We start with an 82-residue minibinder that lays two helices against the strands of a putative SPP1-family phage head-tail adaptor from Hymenobacter.

The starting design: MKKKKLSLEEFQDLMMEMPEAFMDMIDAYEDGKPDKADPKEEKFNEIKEELAEQAENNAEFQPIFKEFMKNFMKMMKEAMSQ

The target: MGRVAAGNLTERLSLLNPSAPVPDGRGGFLPGVATSPLVVRASVRQLSGLEVLRLGQVLGTSVVEFTIRYTDAVNTTTKLRWSGRSYGVRQVVHDPRREFTVLTAVDNGTVGG

Here is the predicted structure of the unmutated complex.
């Protein structure tokens, strides 16, 4: 299994990325709250129990790897929504050729999400 | 106004649902199924209205909502220029 090709990005992923500081209307700024939406195509891989442990997560935790086209807009404060569930980003890895970005995300246990 | 007050996390969950609903509507239109697009547009508008109402009833959310809407409009513009 070599590189991920764009044709393998079949799932739709909703991101909420950090944005520039937001003026509060009184001459100040709000702290860096994720307010920048983006919808991208992704390939999705559920991590194995061994991989979960290597990330320092508890066994039984749902950890998902999302591969998307390269972007520098994401970081560990990015929020994700996929298949009705919300995720927090734990790790961002960029391909050396800047073709893809891989997000490792943990399901926050949201109900009905 | 007496609505259920959302936490910031819940408010942000809605901010992620709105683009999903928008893309669902666009997908239905592009598939040539306008009768399937109407309920998706209704869902999109319901989410937008809920976000606006939460922002009206919580001053801390007002600037967050404004920034989100600005960024959402930018995202829509880019998506529709494909």
């Amino acid at each position: 299994m070599g590189r991920v090709a764009a044709g393998n990005l079949t799932e739709r992923l909703s991101l909420l990325n950090p944005s520039a500081p937001v003026p509060d209307g009184r001459g100040g700024f709000l702290p860096g709250v994720a307010t920048s939406p983006l919808v991208v195509r992704a390939s999705v891989r559920q991590l194995s129990g061994l991989e979960v442990l290597r990330l320092g997560q508890v066994l039984g935790t749902s950890v998902v790897e999302f591969t998307i086209r390269y972007t520098d807009a994401v970081n560990t404060t990015t929020k994700l929504r996929w298949s009705g569930r919300s995720y927090g980003v734990r790790q961002v890895v960029h391909d050396p050729r800047r073709e893809f970005t891989v997000l490792t995300a943990v399901d926050n246990g949201t109900v009905g999400g | 106004m007496k609505k259920k007050k959302l936490s910031l996390e819940e408010f942000q969950d809605l901010m992620m649902e709105m683009p999903e609903a928008f893309m669902d509507m666009i997908d239905a239109y592009e598939d040539g199924k306008p009768d399937k697009a109407d309920p998706k547009e209704e869902k999109f508008n319901e989410i937008k209205e809920e976000l606006a109402e939460q922002a009206e009833n919580n001053a801390e959310f007002q600037p967050i909502f404004k920034e989100f809407m600005k960024n959402f409009m930018k995202m829509m513009k880019e998506a529709m220029s494909q």

Every structure and outcome here is computed, and none has been checked by experiment.

The binder's helix 1 rests M15 and M16 on target L16 and offers acidic side chains to target R12 and R81. Helix 3 gathers F68, N71, F72 and M75 around target P37. We compare each mutant with the parent, the best design so far.

## Mutant 1: E67->V, N71->F, F72->V

In the parent, E67 touches target V22 and T35, N71 hydrogen-bonds to the T35 backbone, and F72 rests on target P37. Together, the changes are predicted to impair binding severely. The binder shifts, the hydrogen bond goes, and F71 and V72 meet target L38. We cannot single out one cause.

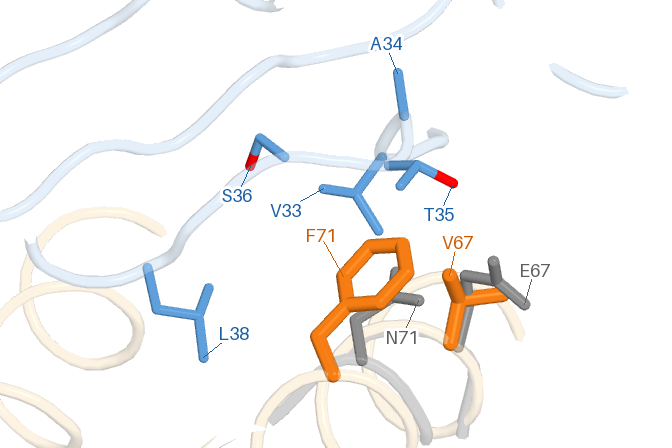
N71->F and E67->V near target V33 to S36 and L38, with the old binder overlaid on the new pose; old side chains are gray, new ones orange and target residues blue. In every panel, a dashed line is a polar contact in that particular model; the text goes by what most predictions agree on, which may be fewer bonds.

## Mutant 2: M16->F, E17->D, M75->F

Binder M16 lies against target L16 and K79 to R81, E17 pairs with that arginine, and M75 touches target P37 and L38. Predicted binding is stronger, so this becomes the parent. F16 extends its packing to target S14 and L15, F75 adds target V39, and D17 keeps the salt bridge. The rings may cover the strands more fully, though no change is tested alone.

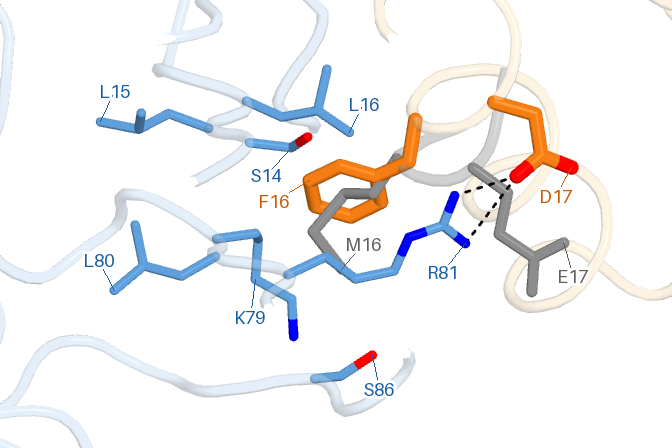
M16->F and E17->D beside target S14 to L16 and K79 to R81.

## Mutant 3: E67->I

The parent's E67 hydrogen-bonds to target S19 and touches target V22 and T35. With isoleucine, predicted binding hardly changes, and we keep the parent. I67 only grazes target S19 and T35, which suggests that the glutamate's contacts are dispensable.

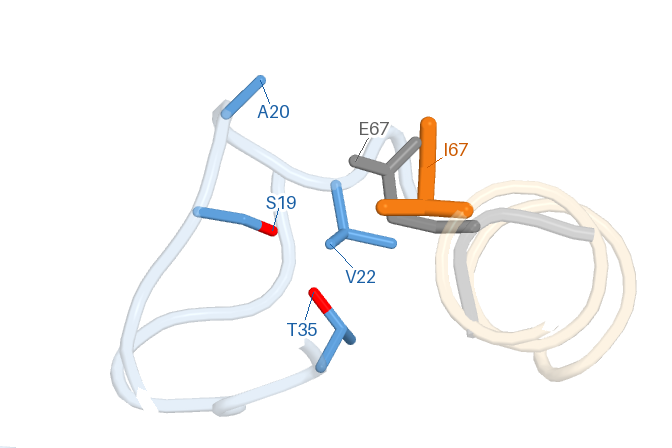
E67->I near target S19, A20, V22 and T35.

## Mutant 4: E9->Q, I64->W, N71->T

Binder E9 has no lasting contact, I64 touches target L30 and V33, and N71 hydrogen-bonds to target S19 and T35. This mutant scores far below the parent. The binder moves, with W64 on target P31 and T71 on target T35 and L38. Losing the asparagine's hydrogen bonds may matter, as may the tryptophan's bulk.

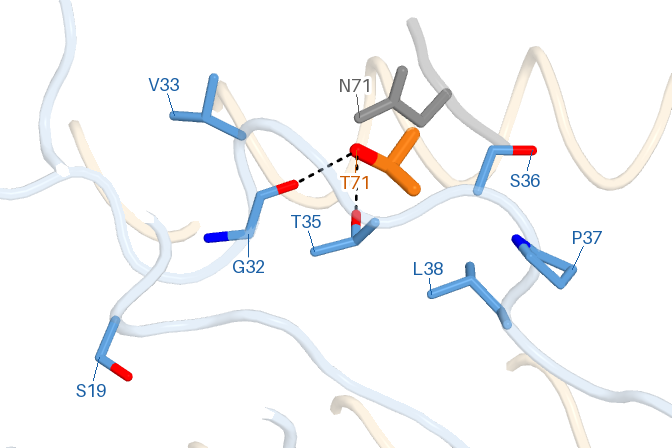
N71->T with target S19 and T35 to L38.

## Mutant 5: E20->D

Binder E20 forms a salt bridge with target R81 and a hydrogen bond with target S14. Shortening it by one carbon makes predicted binding much weaker. D20 still reaches the serine, but pairs with target R12 instead. The charge is the same, so the reach to R81 is probably what counts.

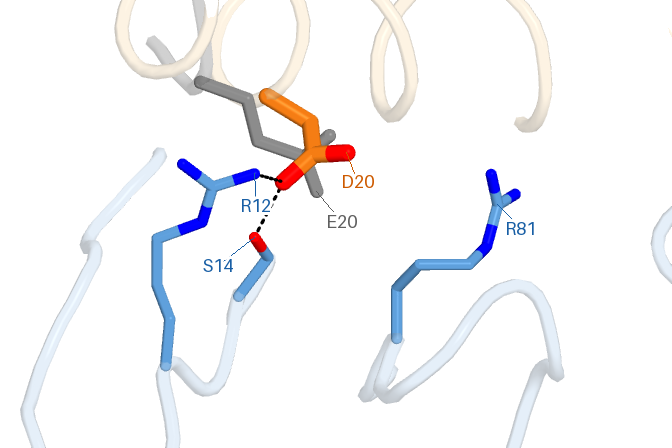
E20->D among target R12, S14 and R81.

## Mutant 6: D13->Y, P19->Y, E20->R

Binder D13 and E20 both pair with target R81, while P19 touches target P37. The mutant is predicted to bind far worse. Its placement is too uncertain for us to read contacts. Removing two acids and adding a positive charge beside an arginine is a plausible cause, but so is crowding by tyrosine.

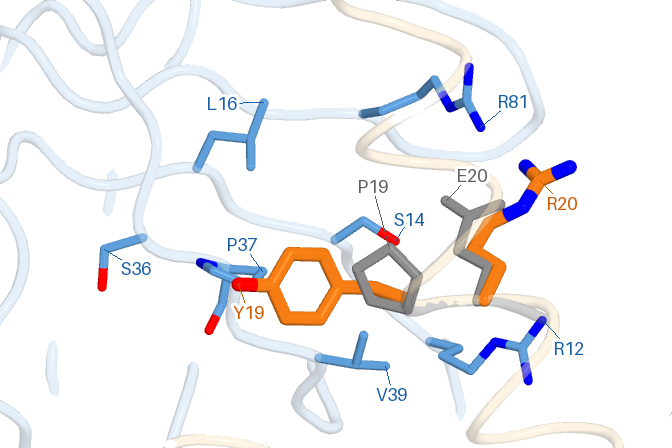
E20->R and P19->Y, overlaid on the parent's pose, near target R12, S14, P37 and R81.

## Mutant 7: M15->F, F16->L, F68->L

Binder M15 touches target L16, F16 spans target S14 to L16 and K79 to R81, and F68 meets target T35 and P37. Predicted binding is far weaker. No reliable arrangement emerges, so we can only suppose that redistributing the bulk spoils the hydrophobic fit.

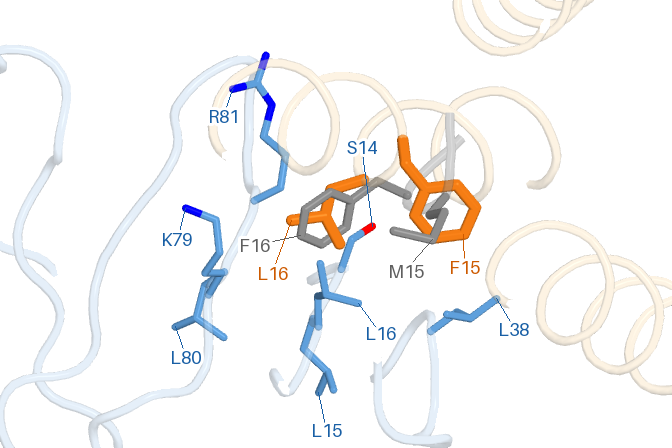
F16->L and M15->F with target S14 to L16 and K79 to R81.

## Mutant 8: F68->W

Binder F68 sits against target T35 and P37. Enlarging its ring is predicted to impair binding greatly. W68 keeps only the proline contact, and binder N71 loses its hydrogen bond to target S19. The space may be too tight for tryptophan.

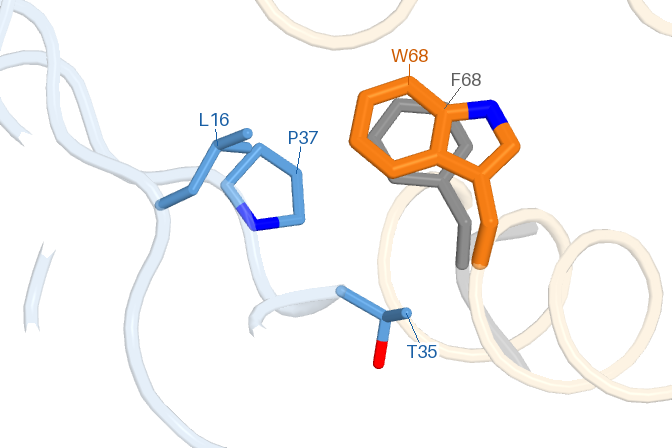
F68->W beside target L16, T35 and P37.

## Mutant 9: P19->I

Binder P19, within helix 1, touches target P37. Isoleucine is predicted to improve binding, and we carry it forward in a new parent. I19 bridges target L16 and P37, while binder Q12 and D13 regain hydrogen bonds to target A34 and S86. The extra packing probably helps, and so may the backbone NH that proline cannot give a helix.

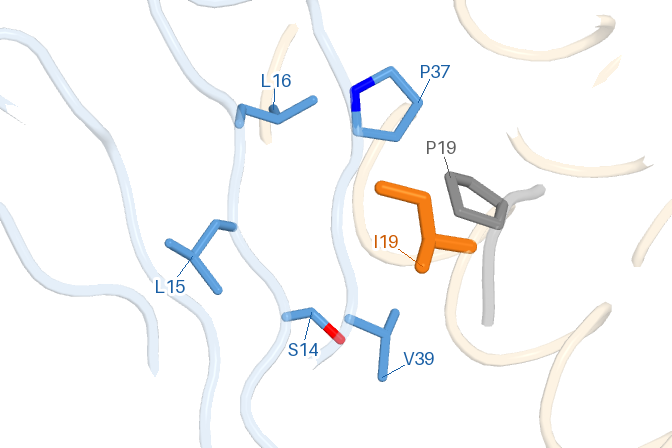
P19->I near target S14 to L16, P37 and V39.

## Mutant 10: L8->P, Q12->E, D13->E

Binder L8 touches target V33, Q12 hydrogen-bonds to the backbone of target A34, and D13 engages target R81 and S86. The combination scores far below the parent. P8 has no stable contact, E12 turns to target K79, and the binder slips, taking I19 onto target L38. Proline may disturb the helix, and the lost glutamine bond may also contribute.

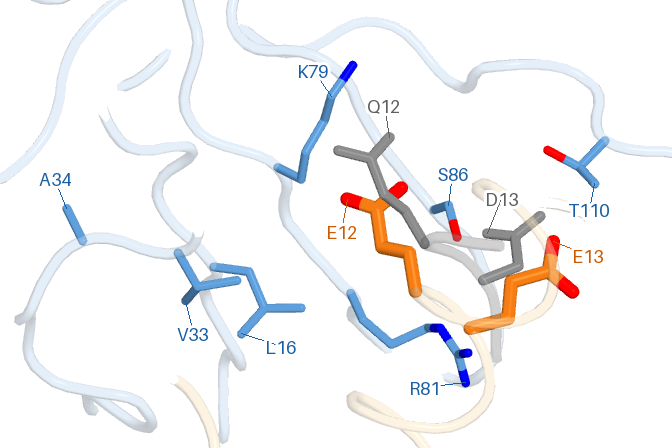
D13->E and Q12->E with target A34, K79, R81 and S86.

## Mutant 11: L6->I

Binder L6 lies in a loop, with no persistent target contact. The mutant scores about level with the parent, which stays. I6 makes no lasting contact either, so the interface probably does not feel the change.

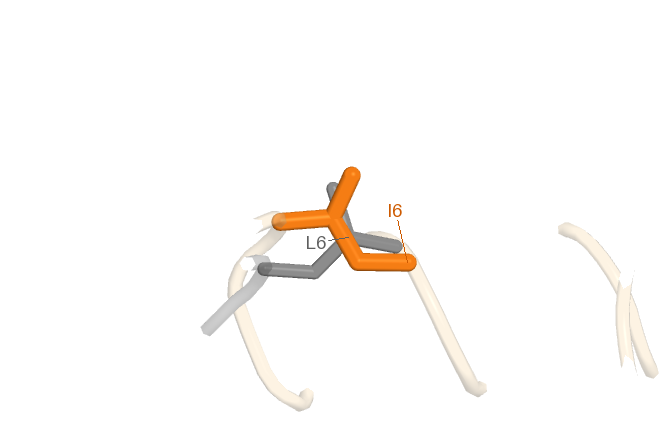
L6->I, with no target residue near enough to show.

## Mutant 12: D13->E

Binder D13 pairs with target R81 and hydrogen-bonds to target S86. Lengthening it leaves predicted binding essentially unchanged, and the parent stands. E13 keeps both interactions, so this change alone is unlikely to explain mutant 10.

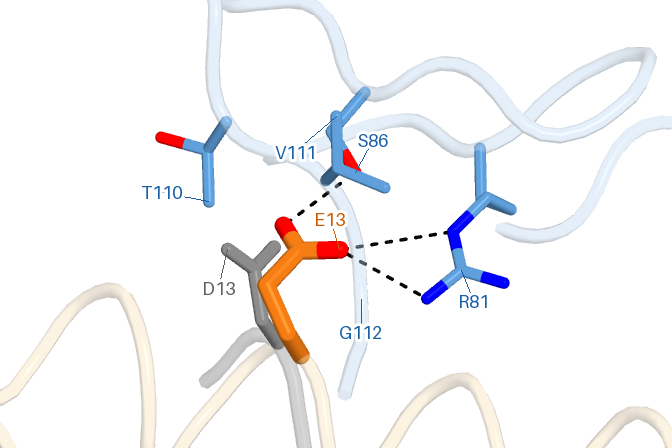
D13->E beside target R81 and S86.

## Mutant 13: Q12->E

Binder Q12 leans on target L16 and bonds to the backbone of target A34. With glutamate, the design is predicted to bind much worse. E12 forms a salt bridge with target K79, but the binder shifts and I19 leaves target L16 and P37. Glutamine can donate a hydrogen bond where glutamate cannot, and that bond may hold the helix in register.

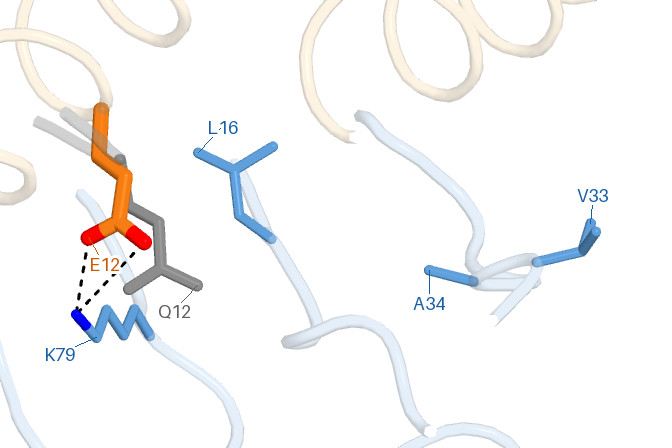
Q12->E among target L16, V33, A34 and K79.

## Mutant 14: F72->L

Binder F72 rests on target P37. Leucine here makes predicted binding far weaker. The binder slides, and both L72 and I19 land on target L38. The phenyl ring apparently helps seat the binder over the proline.

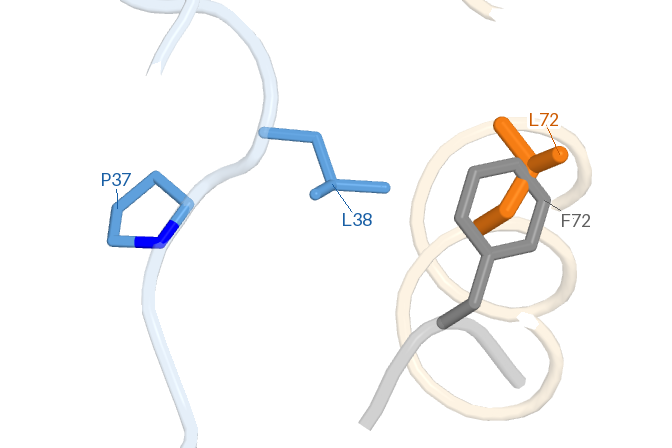
F72->L next to target P37 and L38.

## Mutant 15: F72->Y

Now the same ring on target P37 gains a hydroxyl. The mutant scores far below the parent. Y72 has no steady hold on the target, and hydrogen bonds to target S19, A34 and S86 disappear elsewhere. Taken with leucine, this suggests a site that needs phenylalanine's particular size and nonpolar tip.

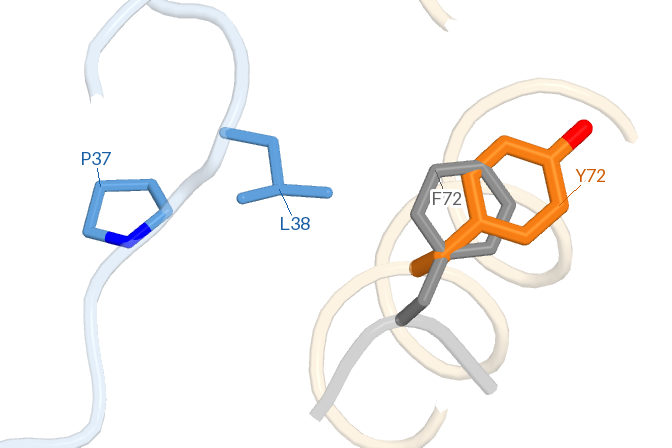
F72->Y next to target P37 and L38.

## Mutant 16: E9->D, D13->Y, F75->Y

Binder E9 brushes target N108, D13 pairs with target R81, and F75 covers target P37 to V39. Predicted binding is weaker. Y75 gains a hydrogen bond to the V39 backbone, D9 has no lasting contact, and Y13 lies on target S86 without the salt bridge. That lost charge pair may be the cost, although the effects cannot be separated.

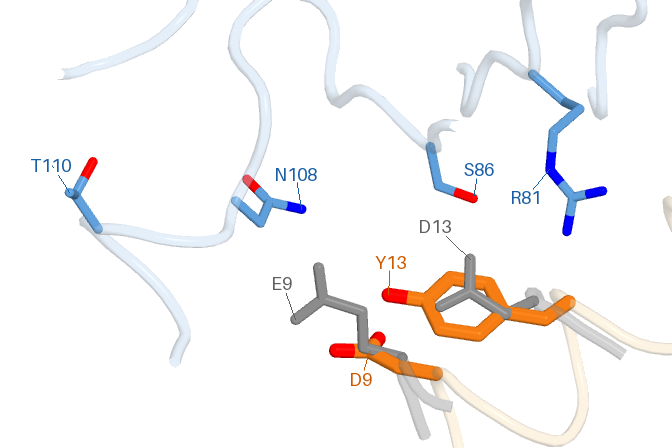
D13->Y and E9->D near target R81, S86, N108 and T110.

## Mutant 17: K43->N, E67->R, N71->V

Binder K43, in helix 2, makes no regular contact, E67 bonds to target S19, and N71 bonds to the backbone of target T35. These changes are predicted to impair binding sharply. R67 only skims the target loop, and V71 meets target L38 without a hydrogen bond. Since position 67 tolerates isoleucine, losing N71 is the likelier cause, but arginine's charge could also matter.

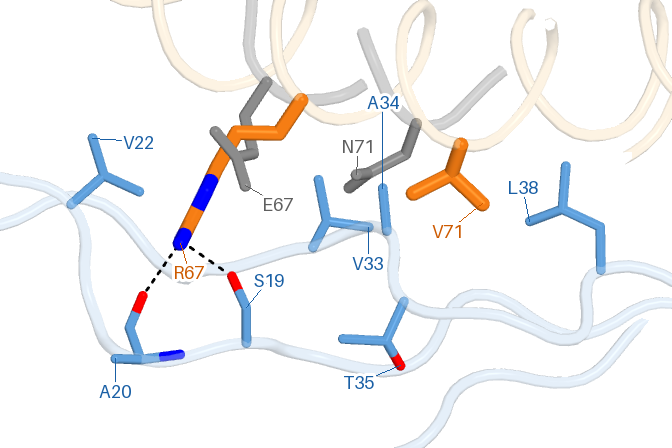
N71->V and E67->R with target S19, V22, T35 and L38.

## What this target wants

The best design is mutant 9, which carries M16->F, E17->D, P19->I and M75->F and is predicted to bind far better than the start.

Its sequence: MKKKKLSLEEFQDLMFDMIEAFMDMIDAYEDGKPDKADPKEEKFNEIKEELAEQAENNAEFQPIFKEFMKNFMKFMKEAMSQ

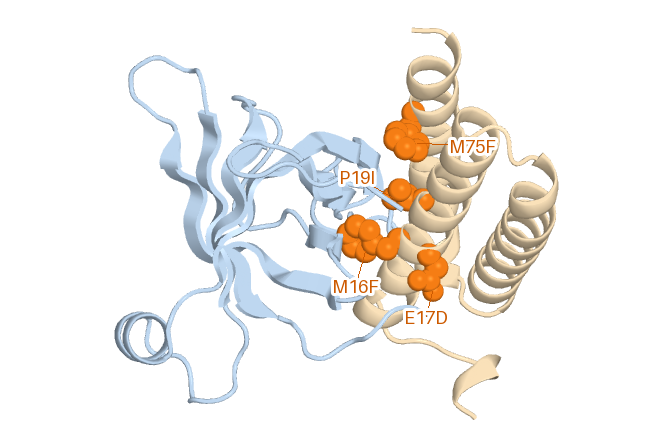
The whole final complex, with the target pale blue, the binder pale orange and side chains that differ from the start as orange spheres.

The predictions favor a closely fitted hydrophobic center over target L16 and P37: phenylalanine at binder positions 68 and 72, isoleucine at 19, and phenylalanines at 16 and 75, though those two are supported only as part of a group. Tryptophan at 68 and leucine or tyrosine at 72 are best avoided.

Around that center, they favor neutral amides that bond to the target backbone, clearly at binder Q12 and probably at N71. Acids belong opposite target R81, with glutamate's full length at binder position 20 and either acid at 13. Binder D17 joins them, while D24 and D27 pair with target R12 but remain untested.

A new contact is no guarantee of stronger predicted binding. Every mutant that moves the binder off its seat and toward target L38 scores far below its parent, even when it gains a salt bridge.